# Substitutions in an antibody Fv against UPF0298 protein BLi01717/BL02989

The target was UPF0298 protein BLi01717/BL02989 from Bacillus licheniformis.

Target sequence: MEIRRQGLIVWLHSLKQAKMLRKFGNVHYVSKRLKYVVVYCNMEDAERIIAKIRSYSFVKQVDLSYKPFLKMEFESKQDKAKEYDYKAGL

Starting Fv, numbered sequentially along each chain: VH: QITLKESGPTLVKPTQTLTLTCTFSGFSLSTSGMGASWIRQPPGKALEWLALIFARFPNYNNPSLKSRLTVTKDTSKNQVVLTMTNMDPVDTATYYCARVLRNYIIDYWGQGTLVTVSS VL: DIQMTQSPSSLSTSVGDRVTITCRASQGINKWLAWYQQKPGKAPKLLIYEASTLQSGVASRFSGSGSGTDFTFTISSLQPEDVATYFCQQYLNFSYTFGQGTKLEIK

Backbone model:
Amino acid sequence: MEIRRQGLIVWLHSLKQAKMLRKFGNVHYVSKRLKYVVVYCNMEDAERIIAKIRSYSFVKQVDLSYKPFLKMEFESKQDKAKEYDYKAGL
Amino acid sequence: QITLKESGPTLVKPTQTLTLTCTFSGFSLSTSGMGASWIRQPPGKALEWLALIFARFPNYNNPSLKSRLTVTKDTSKNQVVLTMTNMDPVDTATYYCARVLRNYIIDYWGQGTLVTVSS
Amino acid sequence: DIQMTQSPSSLSTSVGDRVTITCRASQGINKWLAWYQQKPGKAPKLLIYEASTLQSGVASRFSGSGSGTDFTFTISSLQPEDVATYFCQQYLNFSYTFGQGTKLEIK
Repeated sequence: MEIRRQGLIVWLHSLKQAKMLRKFGNVHYVSKRLKYVVVYCNMEDAERIIAKIRSYSFVKQVDLSYKPFLKMEFESKQDKAKEYDYKAGL
Repeated sequence: QITLKESGPTLVKPTQTLTLTCTFSGFSLSTSGMGASWIRQPPGKALEWLALIFARFPNYNNPSLKSRLTVTKDTSKNQVVLTMTNMDPVDTATYYCARVLRNYIIDYWGQGTLVTVSS
Repeated sequence: DIQMTQSPSSLSTSVGDRVTITCRASQGINKWLAWYQQKPGKAPKLLIYEASTLQSGVASRFSGSGSGTDFTFTISSLQPEDVATYFCQQYLNFSYTFGQGTKLEIK
């Protein structure tokens, strides 16, 4: 079975409720200045998770991420060849 | 000018495989936030979503069609291809491709192609 | 699966009349609703998105309102070229579902 992950860039109107996003997947990055959160979830759950996130009034937009910062198996380990920073999934 | 055009057979026998090509111009799937979708409309019935396609992400297929549905893409040719196996008369419909923007809004549709499935 | 229920299924009225069509979602969809116009033998045309935002190039007699589960589409003064089927679509996510349509005719 192939395990696939989907990164979501969640743009917010307000950071007050940003912690609620933790229940949808692994939070890999938070930009307080630009008001967005990067969340990774299983691909098979992505459609359902996108719908739930977009149902919140504090959510402005959800974009699909171009690349992940980290794979799930590397969250407790550093793989410098695969780790990089980005601002949006463009 | 943005256009999408569906091409392929208009008559298919039951159990056969349908292959439709969407050729589009005026935009590229390589553009950030740009996608395409396949949607069908049985005669006199509501539209039914089939698939969502982005250039750099896995395609998302309607789970009600399970493994019958395959979508491939060729961004260099501005094409997406729908393949649907084991066709049945209930699959008779007009098949559309459409452009999808950020927030998943559909803003331009192709003219559609009627596919009839009959013995 | 989000079901979209549209009312009425057909409507016959006169040029100049106000037309109202409603759409109800089986669950909350926030503002993520679009309205389309489809003439016989032609592709759908986007009129309104985000429940109430008019698409560029669309006449101002078309409008939409609502959020959550209940939505309304209005033509303020019906014109002859407005004869078509109108339908709503939820796009809360990428598993789109559509209303069954309202066929609009002129008496």

All structures were predicted, and binding outcomes were computed from them rather than measured.

## VH phenylalanine 57 to leucine and VL asparagine 93 to aspartate

VH Phe57 (CDR-H2) lay against target Leu64, Ser65 and Tyr66, while VL Asn93 (CDR-L3) hydrogen-bonded to the target's Glu47 backbone. With both substitutions, the binder was predicted to bind far less tightly, and the starting Fv remained the working design. No reliable pose emerged. Aspartate may have repelled Glu47, but its effect was not isolated.

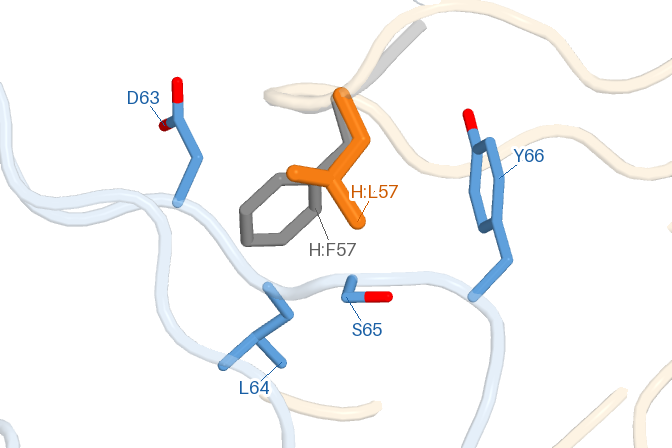
VH phenylalanine 57 (gray) to leucine (orange), with the old binder overlaid on the new pose and target Asp63 through Tyr66 in blue. Here and below, any dashes link polar atoms that lie close in one sampled model; the text goes by what most predictions agree on, which may be fewer bonds.

## VH asparagine 103 to arginine and VL asparagine 93 to threonine

VH Asn103 (CDR-H3) contacted target Arg54 and Gln61; VL Asn93 touched target Glu47, Ile50 and Ala51. Both were replaced. The modelled grip was thereby tightened, and this variant became the working design. Arg103 kept a backbone hydrogen bond to Arg54 and bonded to Gln61, while Thr93 touched only Ala51. Arginine's reach may have helped, although either substitution could have been responsible.

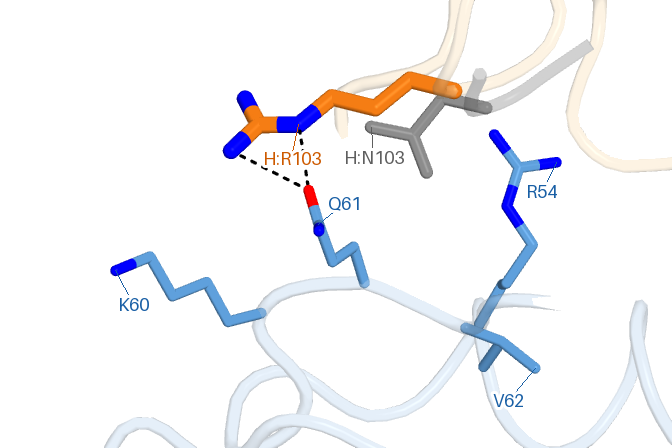
VH asparagine 103 to arginine, with target Arg54, Lys60, Gln61 and Val62.

## VL phenylalanine 94 to lysine and VL serine 95 to lysine

In CDR-L3, Phe94 rested on target Glu47 and Ile50, and Ser95 grazed Glu47. Put simply, the lysines made the binder stick less tightly in the prediction, and were discarded. The pose shifted, leaving Lys94 near target Lys87 and Lys95 without a stable partner. Lost packing and charge repulsion were plausible causes.

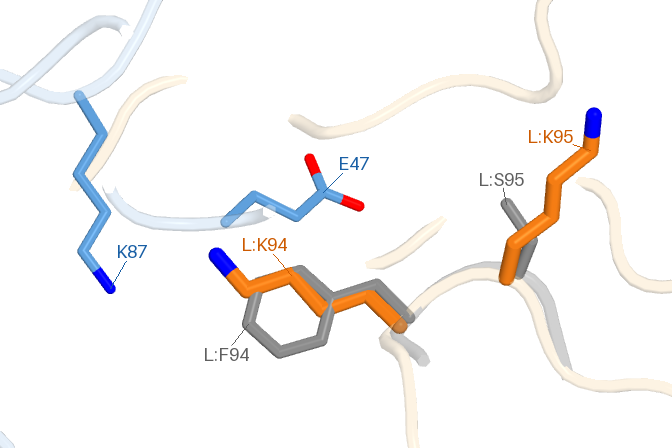
VL phenylalanine 94 and serine 95 to lysine, with the old binder overlaid on the new pose beside target Glu47 and Lys87.

## VH tyrosine 60 to threonine and VL tryptophan 32 to glutamate

VH Tyr60 (CDR-H2) touched target Glu47; VL Trp32 (CDR-L1) lay against target Arg54 and hydrogen-bonded to its backbone. Predicted affinity was essentially unaltered, and the working design stood. Thr60 hydrogen-bonded to Glu47 and Glu32 formed a salt bridge with Arg54, perhaps compensating for the missing rings.

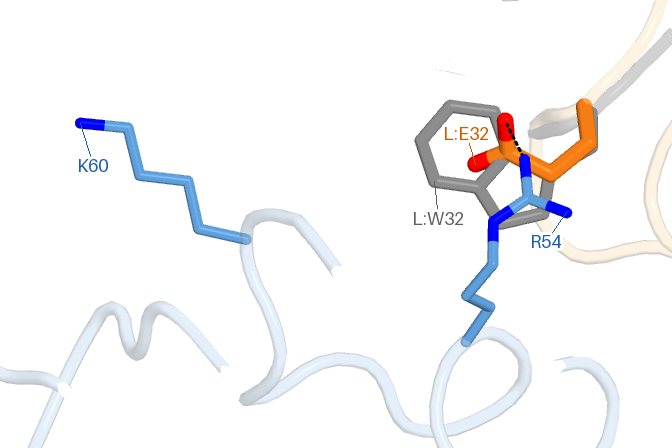
VL tryptophan 32 to glutamate, with target Arg54 and Lys60.

## VH phenylalanine 57 to leucine and VL tryptophan 32 to tyrosine

VH Phe57 contacted target Gln6, Leu64 and Tyr66, and VL Trp32 held target Arg54. Relative to the working design, this pair weakened the computed association and was dropped. Leu57 touched target Leu64 and Pro68. Tyr32 still met Arg54, but the hydrogen bonds to it from this position and VH Arg103 disappeared, which may have contributed.

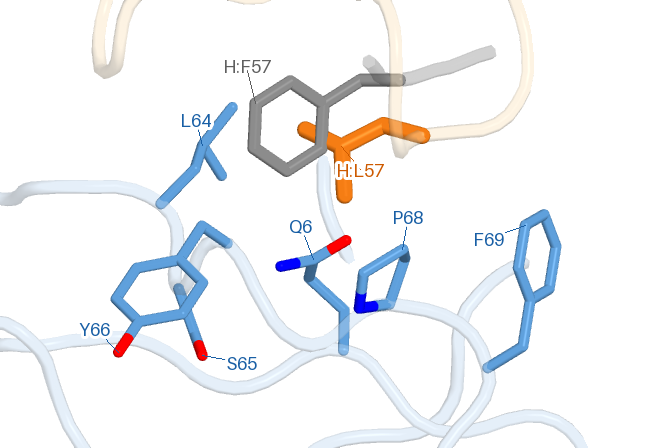
VH phenylalanine 57 to leucine, with target Gln6, Leu64, Tyr66 and Pro68.

## VH tyrosine 104 to phenylalanine

Tyr104 (CDR-H3) touched target Arg54 and hydrogen-bonded to the target's Val62 backbone. With phenylalanine, the binder was predicted to bind more tightly, and the substitution was carried forward. Phe104 nestled against target Ile50, Arg54 and Leu64, while VH Arg103 gained a salt bridge to target Asp63. Removing the hydroxyl probably let the ring settle into a largely nonpolar patch.

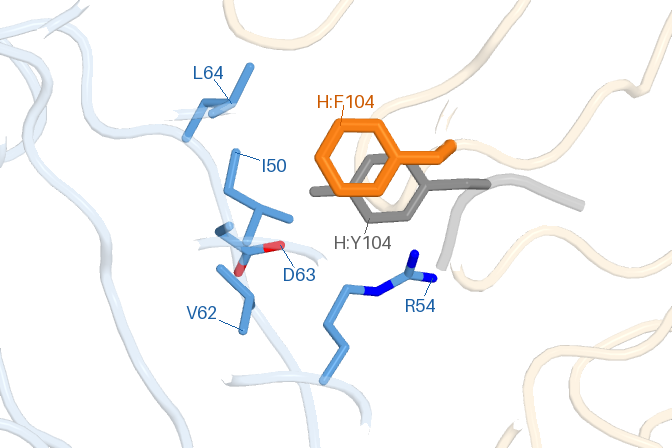
VH tyrosine 104 to phenylalanine, with target Ile50, Arg54, Val62 and Leu64.

## VH phenylalanine 57 to tyrosine and VL asparagine 30 to histidine

VH Phe57 now touched target Met43 and Ala46; VL Asn30 (CDR-L1) hydrogen-bonded to the target backbone at Arg54 and Tyr56. Both were exchanged. The predicted grip loosened greatly, and neither substitution was kept. Tyr57 bonded to target Gln6 and Tyr66, and His30 lay against target Ser55 and Ser57. Losing Asn30's bonds and the VH Arg103 salt bridge may have outweighed these gains.

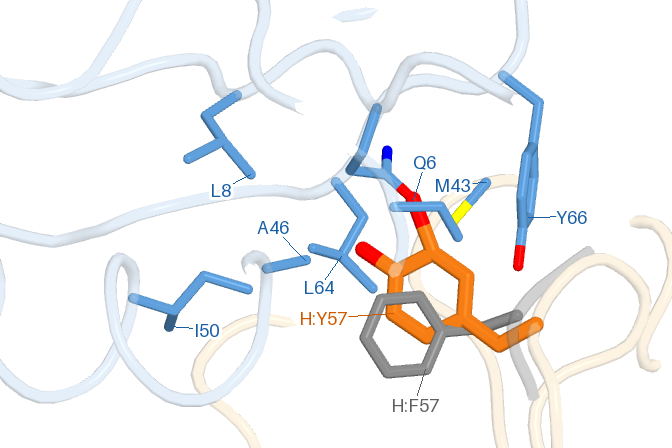
VH phenylalanine 57 to tyrosine, with the old binder overlaid on the new pose beside target Gln6, Met43, Leu64 and Tyr66.

## VH isoleucine 105 to tyrosine and VL threonine 53 to serine

Neither VH Ile105 (CDR-H3) nor VL Thr53 (CDR-L2) consistently touched the target. In short, the variant was expected to stick about as before, and was not adopted. The new residues also lacked stable target contacts, and changes elsewhere apparently balanced out.

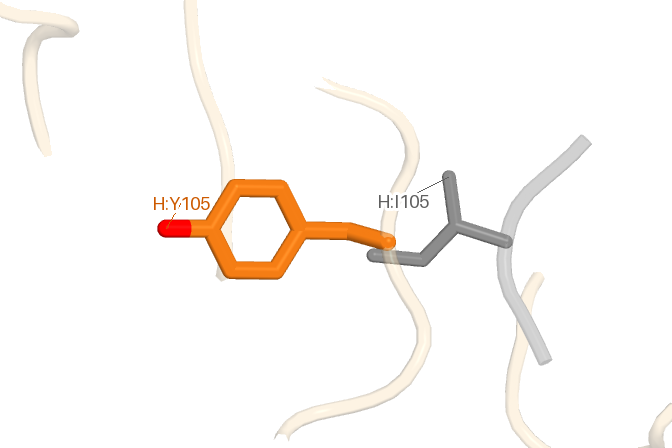
VH isoleucine 105 to tyrosine, with no target residue near enough to draw.

## VH arginine 56 to asparagine and VH arginine 103 to asparagine

Arg56 (CDR-H2) brushed target Tyr66, whereas Arg103 engaged target Arg54, Gln61 and Asp63. Computed affinity was about unchanged, so the working design stayed. Asn56 made only glancing contacts and Asn103 retained only Gln61. New hydrogen bonds between VH Arg102 and target Leu64 may have offset the lost salt bridge.

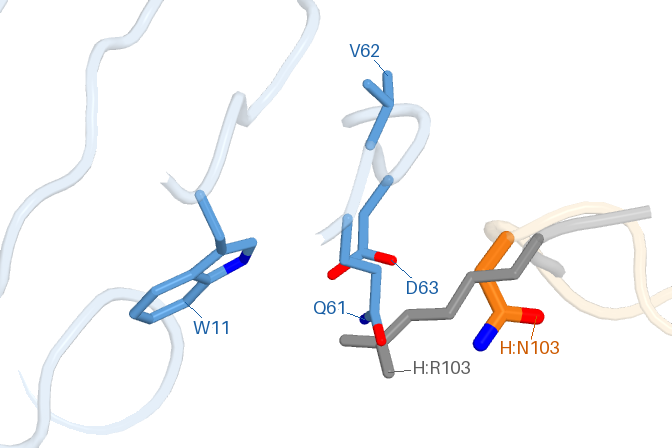
VH arginine 103 to asparagine, with target Trp11, Gln61, Val62 and Asp63.

## VH arginine 103 to glycine and VL tryptophan 32 to phenylalanine

VH Arg103 and VL Trp32 each contacted target Arg54 and Gln61, and Arg103 also paired with target Asp63. Compared with the working design, the variant had a weaker predicted association and was set aside. Gly103 scarcely reached the target, and Phe32 only leaned on Arg54. Their side chains offered neither charge nor a hydrogen-bond donor, a likely disadvantage here.

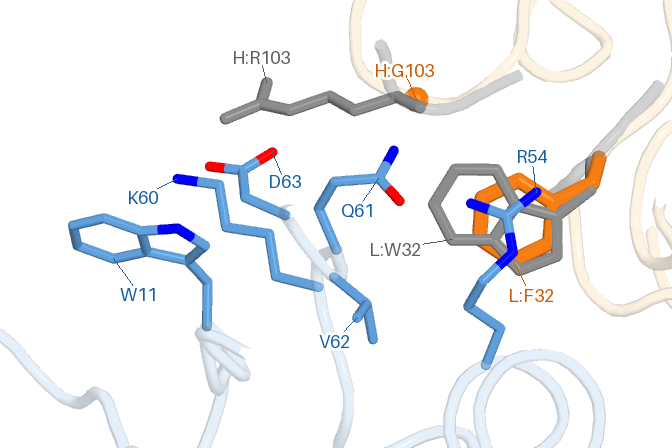
VH arginine 103 to glycine and VL tryptophan 32 to phenylalanine, with target Arg54, Gln61 and Asp63.

## VH arginine 103 to asparagine

Arg103, the partner of target Arg54, Gln61 and Asp63, was next replaced alone. With asparagine, the modelled binder bound less tightly, so arginine stayed. Asn103 touched only Gln61, suggesting that the salt bridge and backbone hydrogen bond mattered unless compensated, as they may have been when VH Arg56 also changed.

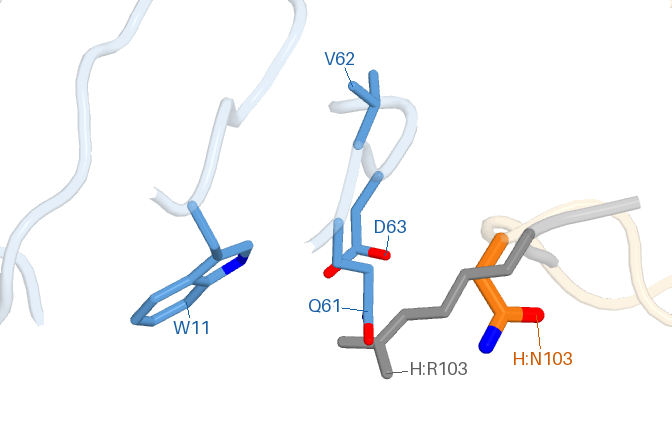
VH arginine 103 to asparagine, beside target Trp11, Gln61, Val62 and Asp63.

## VL phenylalanine 94 to histidine

Phe94, which covered target Glu47 and Ile50, became histidine. The computed grip was thereby loosened, and phenylalanine was retained. His94 touched only Glu47, and VH Arg103 lost its bond to target Arg54. The smaller, more polar ring probably suited Ile50 poorly.

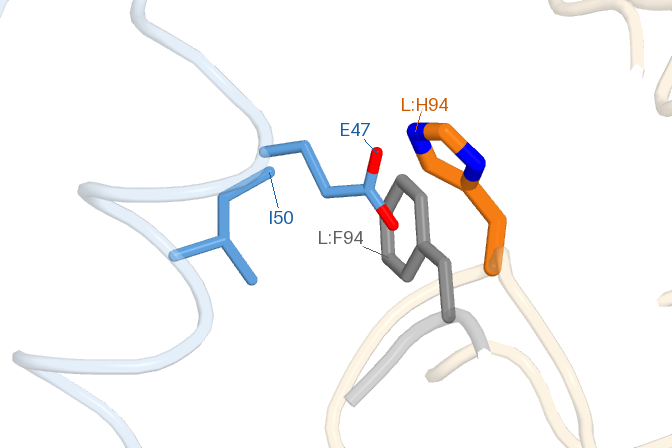
VL phenylalanine 94 to histidine, with target Glu47 and Ile50.

## VH tyrosine 60 to asparagine and VL tyrosine 91 to glutamate

VH Tyr60 rested on target Glu47, and the backbone of VL Tyr91 (CDR-L3) hydrogen-bonded to target Arg54. Put simply, this variant was predicted to stick less tightly, and was discarded. Asn60 bonded to Glu47 and Glu91 preserved the backbone bond. However, VH Arg103 and Phe104 lost contacts, suggesting an indirect disturbance of CDR-H3.

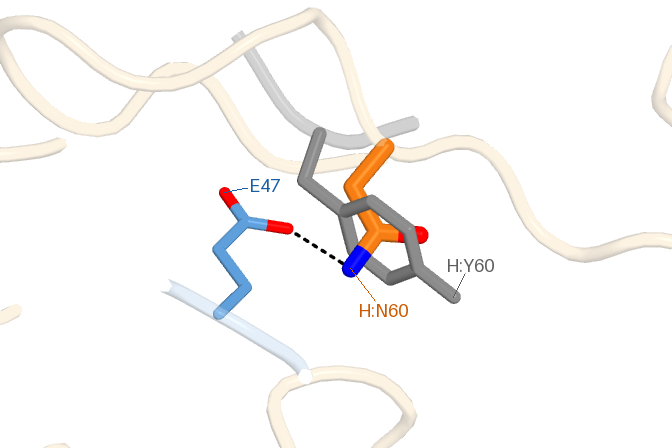
VH tyrosine 60 to asparagine, with target Glu47.

## VH glycine 35 to alanine and VH alanine 36 to valine

These CDR-H1 residues had no persistent target contacts. Predicted affinity was slightly improved, and the variant became the working design. Neither replacement engaged the target, so the contacts did not explain the gain.

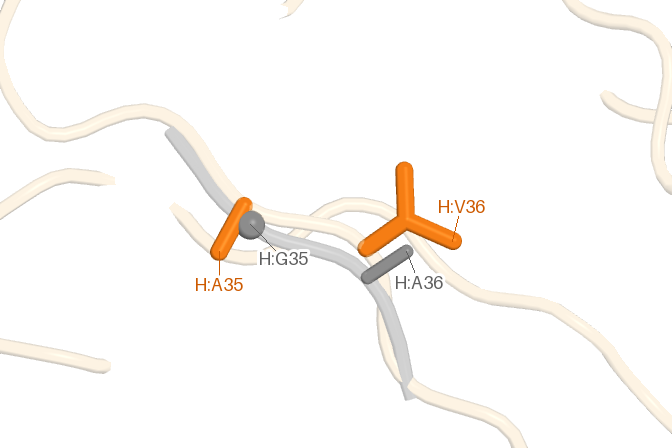
VH glycine 35 to alanine and alanine 36 to valine, with no target residue near enough to draw.

## VH serine 32 to tryptophan and VL phenylalanine 94 to asparagine

VH Ser32 (CDR-H1) touched target Tyr66, and VL Phe94 lay on target Glu47 and Ile50. Relative to the working design, the pair greatly weakened the modelled association and was rejected. In a shifted pose, VH Trp32 spread along the target's C-terminal residues Tyr86 through Leu90, while VL Asn94 hydrogen-bonded to Glu47. Contacts with this possibly flexible tail apparently could not make up for those lost at the original site.

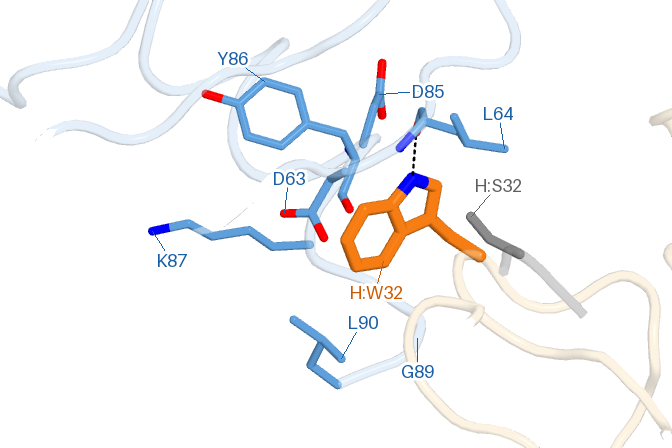
VH serine 32 to tryptophan, with the old binder overlaid on the new pose beside target Asp63, Leu64, Tyr86 and Leu90.

## The resulting design

The best design, predicted to bind far more tightly than the start, carried VH glycine 35 to alanine, alanine 36 to valine, asparagine 103 to arginine and tyrosine 104 to phenylalanine, plus VL asparagine 93 to threonine.

Final sequence: VH: QITLKESGPTLVKPTQTLTLTCTFSGFSLSTSGMAVSWIRQPPGKALEWLALIFARFPNYNNPSLKSRLTVTKDTSKNQVVLTMTNMDPVDTATYYCARVLRRFIIDYWGQGTLVTVSS VL: DIQMTQSPSSLSTSVGDRVTITCRASQGINKWLAWYQQKPGKAPKLLIYEASTLQSGVASRFSGSGSGTDFTFTISSLQPEDVATYFCQQYLTFSYTFGQGTKLEIK

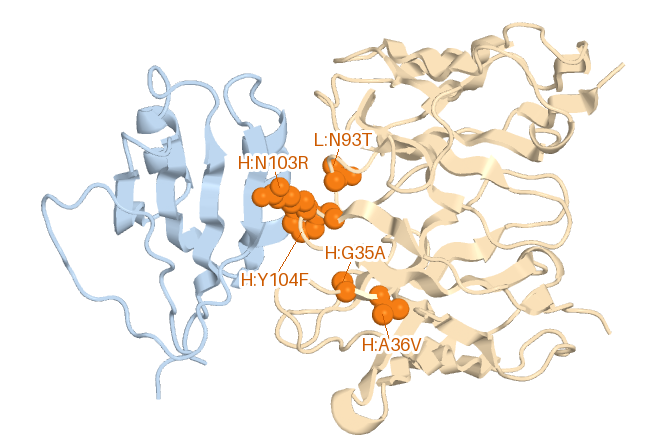
The final complex, with the target pale blue, the binder pale orange and substituted side chains as orange spheres.

The predictions favored nonpolar rings around target Ile50: phenylalanine at VH 104, which also reached target Leu64, and at VL 94. They also favored arginine at VH 103, which joined VH Arg102 in pairing with target Asp63. Single substitutions supported all three preferences. Target Arg54 was held by hydrogen bonds from VL Asn30, VL Trp32 and the backbones of VL Tyr91, VL Leu92 and VH Arg103.

The predictions disfavored polar or charged residues at VL 94 and uncompensated shortening of VH Arg103. Evidence from pairs, and thus less certain, argued against replacing VH Phe57 or VL Asn30, and against smaller rings at VL 32, where glutamate was tolerated in one variant. Overall, they favored preserving the pose around target Ile50, Arg54 and Asp63 over reaching for the target's tail.